# Side-chain swaps in an antibody Fv against a DUF7344 protein

The target was a DUF7344 domain-containing protein from Halobacteria: MSPDDPVHDVGTLSLDACLELLSNRQRRVILEFFLDSETNHASVDELISEIINEEASRTGERPGHDAVASTMFHVHLPKFADANVLEYDTRHLEVRYRGDPLIEAAYAKIQEIE

The starting Fv, with its heavy chain (HC) and light chain (LC) each numbered sequentially, was: VH: QVQLVQSGAEVKKPGSSVKVSCKASGGSFGKSKVSWVRQAPGQGLEWMGWINPASGAINYAQKFQGRVIITADESSNTAYMELNSLKSEDTAVYYCAKGDRREPGRTSPRKNRVKVIWGQGTMVTVSS VL: DIVLTQTPLSLPVSLGDQASISCRSSQSDSFEDDNDDQHWYLQKPGQSPKLLIYKNSKRASGVPDRFSGSGSGTDFTLKISRVEAEDLGVYFCSQNLFRSPKTFGAGTKLELK

The predicted pose of the binder on its target:
């Protein structure tokens, strides 16, 4: 390895993996939560609440907690964890944001559109 | 811009309670947790706990568990910290603080957009 | 509980000097080999604290680029490349982890010689 190789950021997603993560509004809410936070740590309950509050604010209707929680545990957390964008502590139901340079850049472009 | 405005200074006797208010002015608390931090005269900062006003989630520092009650009233944009069984070592300036979140992509690049807004502080003096 | 030890406790400078403040965490964390929840605050006399650095090295809104944060494991550093008069005050480091309370260092007073 060349001594002048740069130090790379954690995780480099393919474009297809990045777009898969970004294709869902609730996953974008989770990303925004961490990007706008001074900390990379949150409980799963905080993330569920963020999704519920975002949807209520946007649509005027509160989604059911159990439905959001089910999608969080069975879809969102596994997809983020498989991509190494989040770590998930199954014993304490806590999440650590790792991020990825591509997904953060892509999300910034999406915000310009929306 | 949102400002956090706290209630005025208080003088209390040992054994009594104090309830400090923290009102969001020029906006709302939004999605941010509201944290409570105190600073004894000439000393450092000590975290007491937080509340997420949107979800109602609460976390207390272990040192204050059982003596502190943190609440929020969404209709008045006000958070409260009540400290019971006051002792002279509870003499301090009490601060509320929240993260500030701007509309995505509106006024600044995402980097450097995070900040924390602090209330002006409330001096609580506990003396006999 | 986590103890954060700041050094020095007092740092006399001339304007234009480079300044460096260290913070060491008592928690040795072999599970979490990162330091992404370290914060730095500045408190000027008679004012509330102000966030300077979050997630170890990210500058908060409005913070000039002469401030930089770095560190890993238990050792963290705040650097000011050229001290200006508005930078004088007390600097606090802070750390939180998932299950540990948020903790502050005792402070470092940056003051004129």
């Amino acid at each position: 390895m060349s001594p002048d190789d740069p130090v790379h950021d954690v995780g480099t997603l393919s474009l297809d993996a990045c777009l898969e993560l970004l294709s869902n509004r609730q996953r974008r809410v989770i990303l925004e939560f961490f990007l706008d936070s001074e900390t990379n740590h949150a409980s799963v309950d905080e993330l569920i609440s963020e999704i519920i509050n975002e949807e209520a604010s946007r649509t005027g209707e509160r989604p059911g907690h159990d439905a959001v929680a089910s999608t969080m545990f069975h879809v969102h957390l596994p997809k983020f964890a498989d991509a190494n964008v989040l770590e998930y502590d199954t014993r304490h139901l806590e999440v650590r944001y790792r991020g990825d340079p591509l997904i953060e850049a892509a999300y910034a472009k999406i915000q310009e559109i929306e | 811009q949102v400002q956090l405005v706290q209630s005025g200074a208080e003088v209390k006797k040992p054994g009594s309670s104090v309830k400090v208010s923290c009102k969001a002015s020029g906006g709302s608390f939004g999605k941010s947790k509201v944290s409570w931090v105190r600073q004894a005269p000439g000393q450092g900062l000590e975290w007491m706990g937080w509340i997420n006003p949107a979800s109602g989630a609460i976390n207390y520092a272990q040192k204050f568990q059982g003596r502190v009650i943190i609440t929020a009233d969404e209709s008045s944009n006000t958070a409260y910290m009540e400290l019971n069984s006051l002792k002279s070592e509870d003499t301090a300036v009490y601060y509320c603080a929240k993260g500030d979140r701007r509309e995505p992509g509106r006024t600044s690049p995402r980097k450097n957009r995070v900040k924390v807004i602090w209330g002006q502080g409330t001096m609580v003096t506990v003396s006999s | 509980d986590i103890v954060l030890t700041q050094t020095p406790l007092s740092l006399p400078v001339s304007l234009g000097d480079q300044a460096s403040i260290s913070c060491r965490s008592s928690q040795s964390d072999s599970f979490e080999d990162d330091n992404d929840d370290q914060h730095w605050y500045l408190q000027k006399p008679g004012q509330s604290p102000k966030l300077l650095i979050y997630k170890n090295s990210k500058r908060a809104s409005g913070v000039p680029d002469r401030f930089s944060g770095s560190g890993s494991g238990t050792d963290f550093t705040l650097k000011i490349s050229r001290v200006e008069a508005e930078d004088l005050g007390v600097y606090f480091c802070s750390q939180n982890l998932f299950r540990s309370p948020k903790t502050f260092g005792a402070g470092t007073k940056l003051e004129l010689k």

All structures and binding effects described here were computed, not measured.

## HC G99N + LC F31W

Predicted binding was stronger with HC G99N + LC F31W, and this mutant became the baseline. HC G99 had only grazed target E38, whereas asparagine hydrogen-bonded to it and to the backbone of target D36. Neither aromatic residue at LC 31 made a lasting contact. The new hydrogen bonds offered the likelier explanation, but the swaps were not separated.

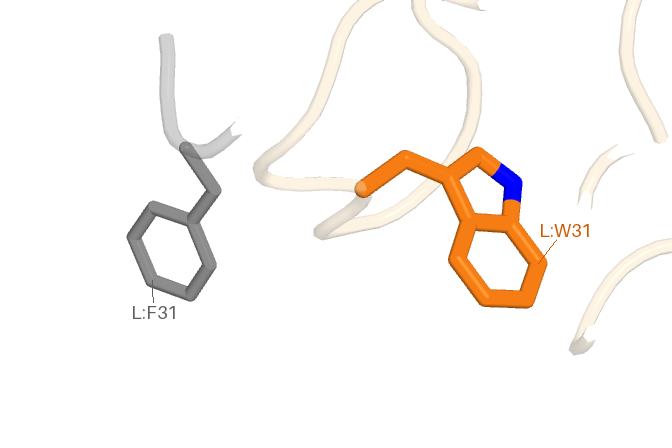
LC F31W, with the old binder laid onto the new pose and no target residue near enough to draw; close-ups show old side chains gray, new ones orange and target residues blue. Each close-up shows one of several predicted models, with close polar atoms joined by dashes; the text follows the consensus of the predictions, so the two can differ.

## HC R102F + HC R113G

HC R102F + HC R113G was predicted to weaken binding and was dropped. HC R113 had formed a salt bridge with target D36 and lain against target L35, hydrogen-bonding to its backbone. Glycine kept none of this, and the pose shifted. HC 102 skimmed target D36 before and after, so the missing HC R113 side chain probably mattered more.

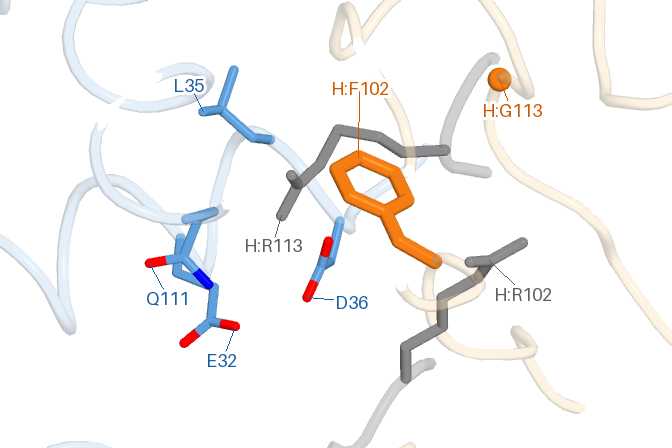
HC R102F + HC R113G with target E32, L35, D36 and Q111.

## HC G105D + HC T107D

With HC G105D + HC T107D, the modelled interaction got much weaker, and the baseline stood. HC 105 stayed clear of the target, while HC 107 lost its faint contact with target Q111, E112 and E114. The pose moved, and HC N99 lost its bond to target E38. This acidic surface may have repelled the added carboxylates.

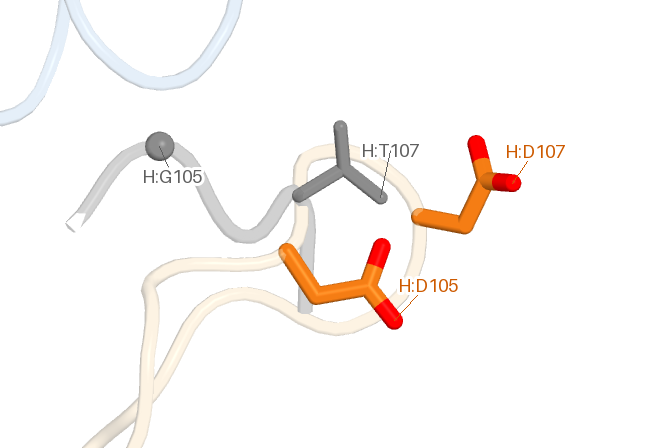
HC G105D + HC T107D, with the old binder laid onto the new pose and no target residue near enough to draw.

## HC R110I

HC R110I was predicted to stabilize the complex and joined the baseline. This CDR-H3 position traded a salt bridge with target D36 for nonpolar contact with target A108. HC R101 picked up a bridge to target D36 and HC T107 settled against target Q111, although some contacts elsewhere were lost. Isoleucine apparently suited the helix surface while other arginines served the acid.

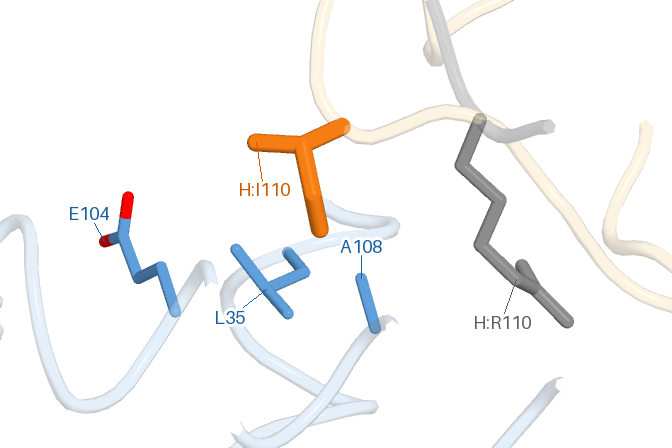
HC R110I with target L35, E104 and A108, the old binder laid onto the new pose.

## HC N99T + LC Y54N

HC N99T + LC Y54N was far inferior by the score and was discarded. In the baseline, HC N99 bonded to the backbone of target D36, and the framework residue LC Y54 rested against target E38. The mutant could not be placed reliably, so disruption around this target loop was only a plausible guess.

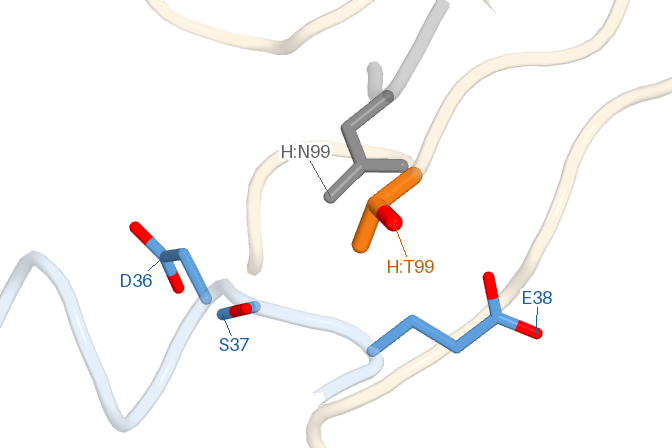
HC N99T with target D36, S37 and E38.

## HC A54F + LC Y54F

Predicted binding was much weaker for HC A54F + LC Y54F, so neither swap was kept. In CDR-H2, alanine had brushed target N53, and phenylalanine lay against target N53 and S57. LC 54 still met target E38 without its hydroxyl. HC T107 left target Q111, but the contacts did not explain so large a decline.

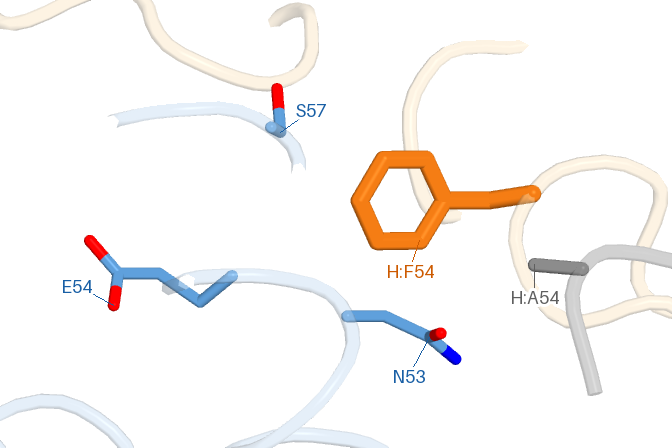
HC A54F with target N53, E54 and S57.

## HC R113S + LC F98L

HC R113S + LC F98L was predicted to destabilize the complex and was set aside. Serine lost the arginine's hold on target L35 and D36. In CDR-L3, leucine retained target A42 and E94 but no longer reached target H41 or S43. New salt bridges from HC K31 and HC R102 apparently did not compensate, and either swap could have been responsible.

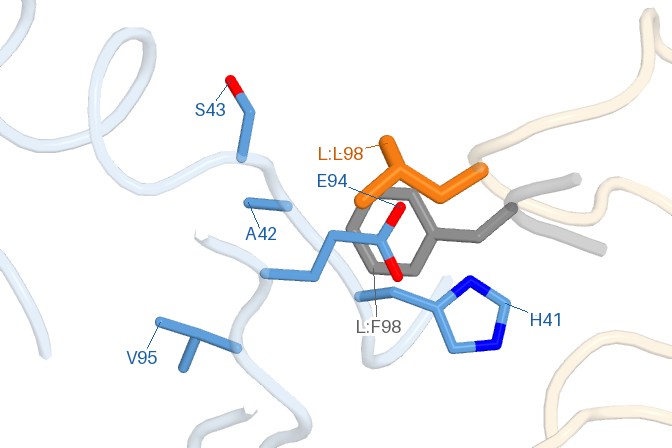
LC F98L with target H41, A42, S43, E94 and V95.

## HC R113T + LC Y54N

The modelled interaction got far weaker with HC R113T + LC Y54N, leaving the baseline unchanged. The swaps removed the charge that paired with target D36 and the ring that leaned on target E38. Both losses could have mattered, but no dependable pose emerged to show what replaced them.

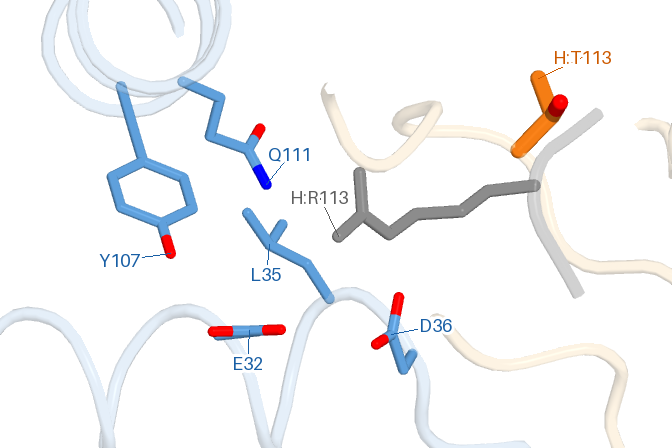
HC R113T with target E32, L35, D36, Y107 and Q111.

## HC R101H

On its own, HC R101H was predicted to weaken binding, so the arginine stayed. Histidine still touched target D36 but lost the salt bridges to target D36 and E50. Being shorter and mostly neutral, it probably lacked both the reach and the charge to link these acids.

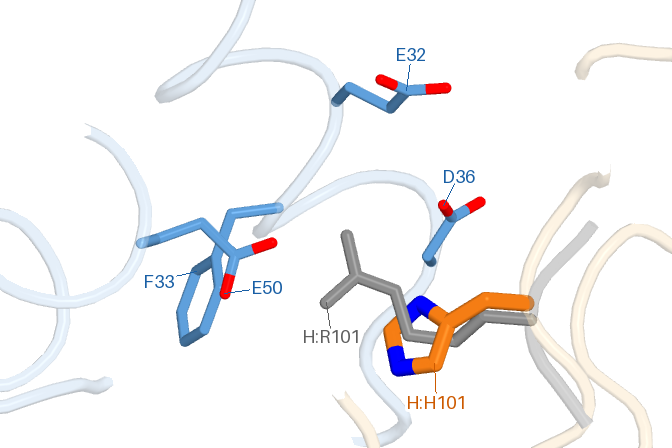
HC R101H with target E32, F33, D36 and E50.

## HC V114W + LC D34S

HC V114W + LC D34S was predicted to destabilize the complex greatly and was rejected. Valine had sat against target D36 and E38. Tryptophan added target S37, but LC Y54 and LC K55 lost their packing against target E38, which suggested crowding. LC 34 went from no stable contact to a glancing one with target R96, and its share of the effect was unknown.

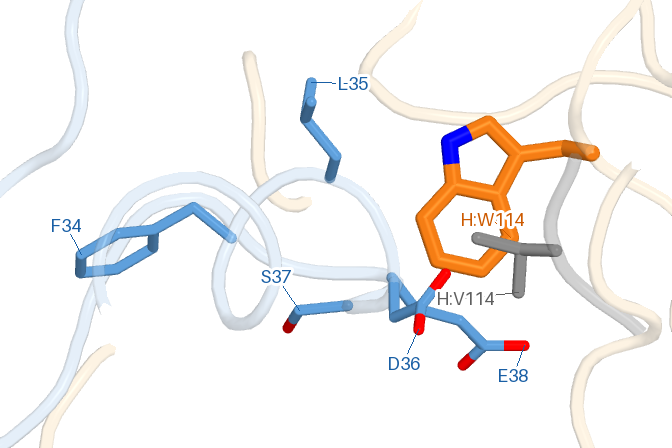
HC V114W with target F34, L35, D36, S37 and E38.

## HC R113Y + LC D37S

For HC R113Y + LC D37S, predicted binding was much weaker, and the baseline held. Tyrosine reproduced none of the arginine's contacts with target L35 and D36. LC D37 had touched target T39 and hydrogen-bonded to target H41 and the backbone of target N40, all of which serine lost. Each chain seemed to have given up an anchor.

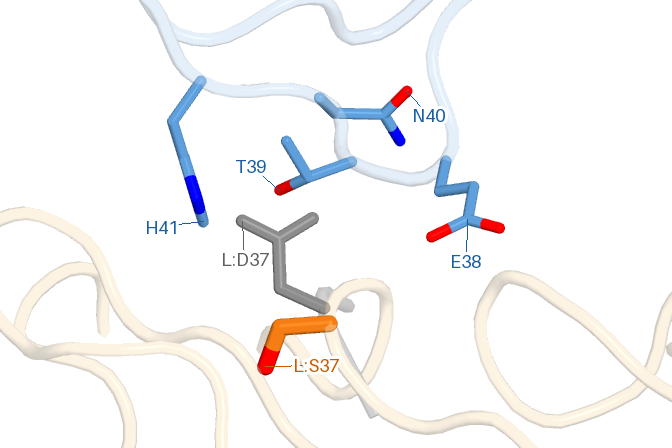
LC D37S with target E38, T39, N40 and H41.

## HC N99S + HC S108G

By the score, HC N99S + HC S108G was far inferior, and it went no further. Serine at HC 99 lost the bond to the backbone of target D36, perhaps for lack of reach, and merely skirted target E38. Glycine at HC 108 lost a backbone hydrogen bond to target Q111, possibly by making the loop more flexible.

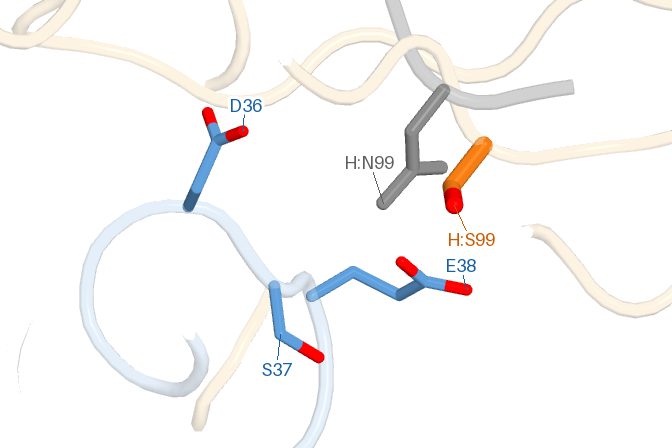
HC N99S with target D36, S37 and E38.

## HC W50H + HC T107N

HC W50H + HC T107N made the modelled interaction weaker and was not retained. HC 50 lost a marginal contact with target E46. HC 107 gave up packing against target Q111 and only brushed target E112. As with the earlier aspartate, losing threonine's fit may have hurt, though neither mutant isolated it.

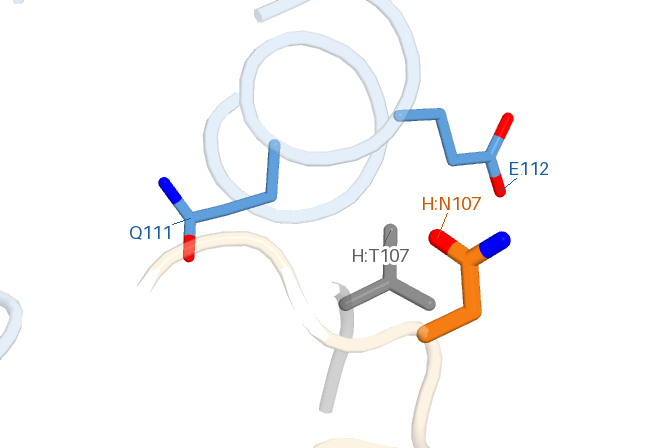
HC T107N with target Q111 and E112.

## HC G30N + LC F98L

HC G30N + LC F98L was predicted to strengthen binding and became the baseline. HC 30 had no persistent contact either way, and leucine again kept only target A42 and E94. Elsewhere, HC R102 and HC R113 engaged target Q111, and LC R99 met target H92. The swapped residues' own contacts did not explain the gain, but the result suggested that HC R113S had been the liability when paired with LC F98L.

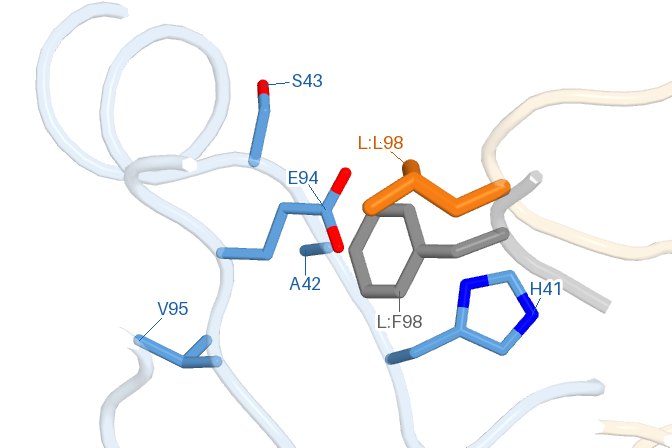
LC F98L with target H41, A42, S43, E94 and V95.

## HC K31R + LC E32D

Predicted binding was about the same with HC K31R + LC E32D, so the baseline remained. Arginine kept lysine's contact with target N53, reached target E54 and formed a salt bridge with target E50. LC 32, previously unengaged, grazed target R96. The cost of stripping water from exposed charges may have offset the added contacts.

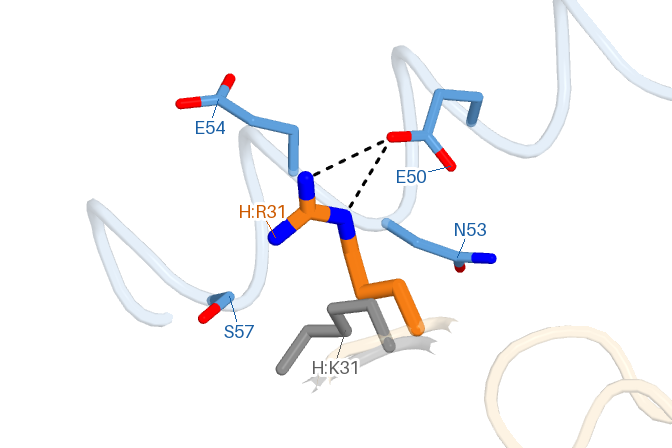
HC K31R with target E50, N53, E54 and S57.

## HC N52L + HC P104L

HC N52L + HC P104L was predicted to weaken binding sharply and was dropped. HC 52 exchanged a light touch on target N53 for packing against target E46, putting a nonpolar group beside a charge. HC 104 made no lasting contact in either form, yet HC R102 lost its salt bridge to target E32 and its hydrogen bond to target Q111. Proline may have been holding CDR-H3 in shape.

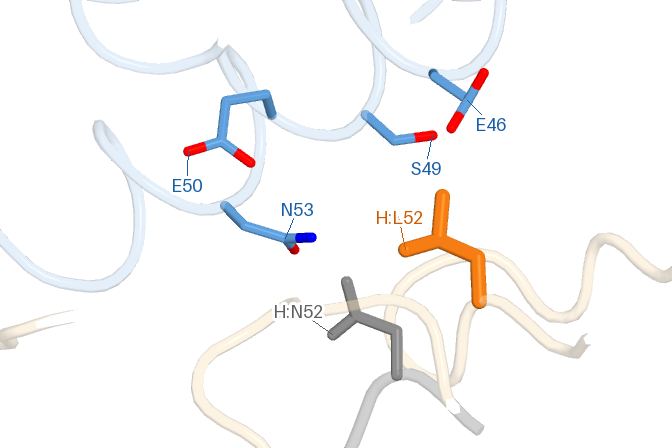
HC N52L with target E46, S49, E50 and N53.

## HC D100R + LC E32D

HC D100R + LC E32D left the modelled interaction essentially unchanged and was not adopted. Neither original residue had engaged the target steadily. The arginine just reached target D36, while the aspartate formed a salt bridge with target R96 but sat near target E87. Attraction and repulsion may have cancelled.

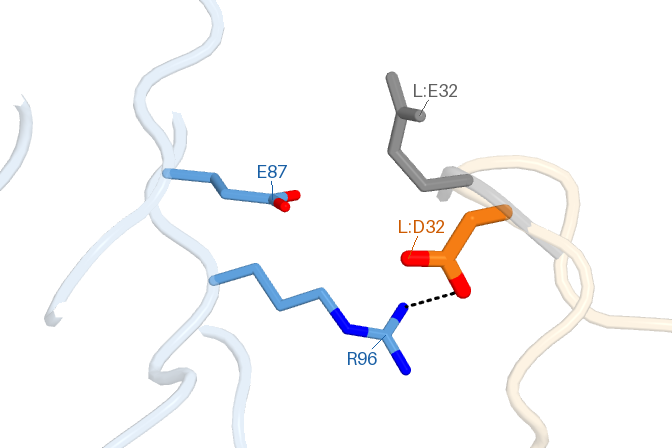
LC E32D with target E87 and R96.

## The final design and what the predictions favored

The best design carried HC G30N + HC G99N + HC R110I + LC F31W + LC F98L, and its predicted binding was far stronger than that of the starting Fv.

Its sequence was: VH: QVQLVQSGAEVKKPGSSVKVSCKASGGSFNKSKVSWVRQAPGQGLEWMGWINPASGAINYAQKFQGRVIITADESSNTAYMELNSLKSEDTAVYYCAKNDRREPGRTSPIKNRVKVIWGQGTMVTVSS VL: DIVLTQTPLSLPVSLGDQASISCRSSQSDSWEDDNDDQHWYLQKPGQSPKLLIYKNSKRASGVPDRFSGSGSGTDFTLKISRVEAEDLGVYFCSQNLLRSPKTFGAGTKLELK

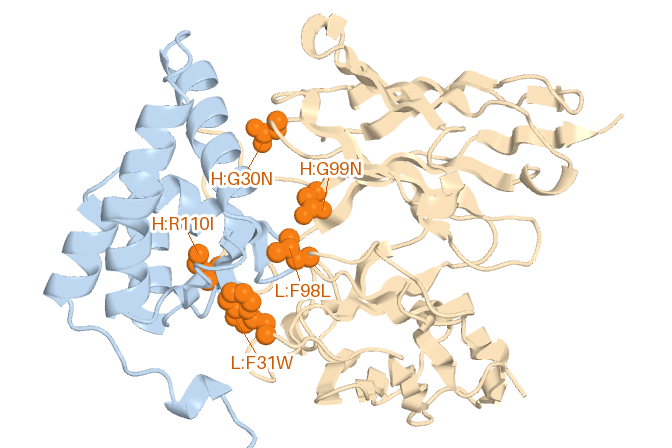
The whole final complex, with the target pale blue, the binder pale orange and side chains that differ from the start as orange spheres.

The final interface was modelled with confidence. The predictions favored long, positive side chains facing the target's acids: HC R101, R102 and R113 together engaged target E32, D36 and E50, while HC K33 paired with target E46. At HC 110 they preferred nonpolar isoleucine, which ended up against target L35, E104 and A108. Only the preferences at HC 101 and HC 110 were tested by lone swaps.

Along target D36 to H41, the favored design offered hydrogen-bonding groups from HC N99 and from LC D36, D37, Y41 and K55, alongside compact HC V114 and aromatic LC Y54. Small, polar HC T107 and S108 met target Q111. On the target's strands, leucine sufficed at LC 98, and LC W31, initially unengaged, finally lay across target E87 to D89 and E94 to R96.

With the caution that paired swaps shared their outcomes, the predictions argued against replacing HC N99, HC R113 or LC Y54, each of which was changed in several inferior mutants. They also disfavored acids at HC 105 and 107, bulky rings at HC 54 and 114, and leucines at HC 52 and 104. Added contacts alone did not ensure stronger predicted binding, especially when established ones were lost.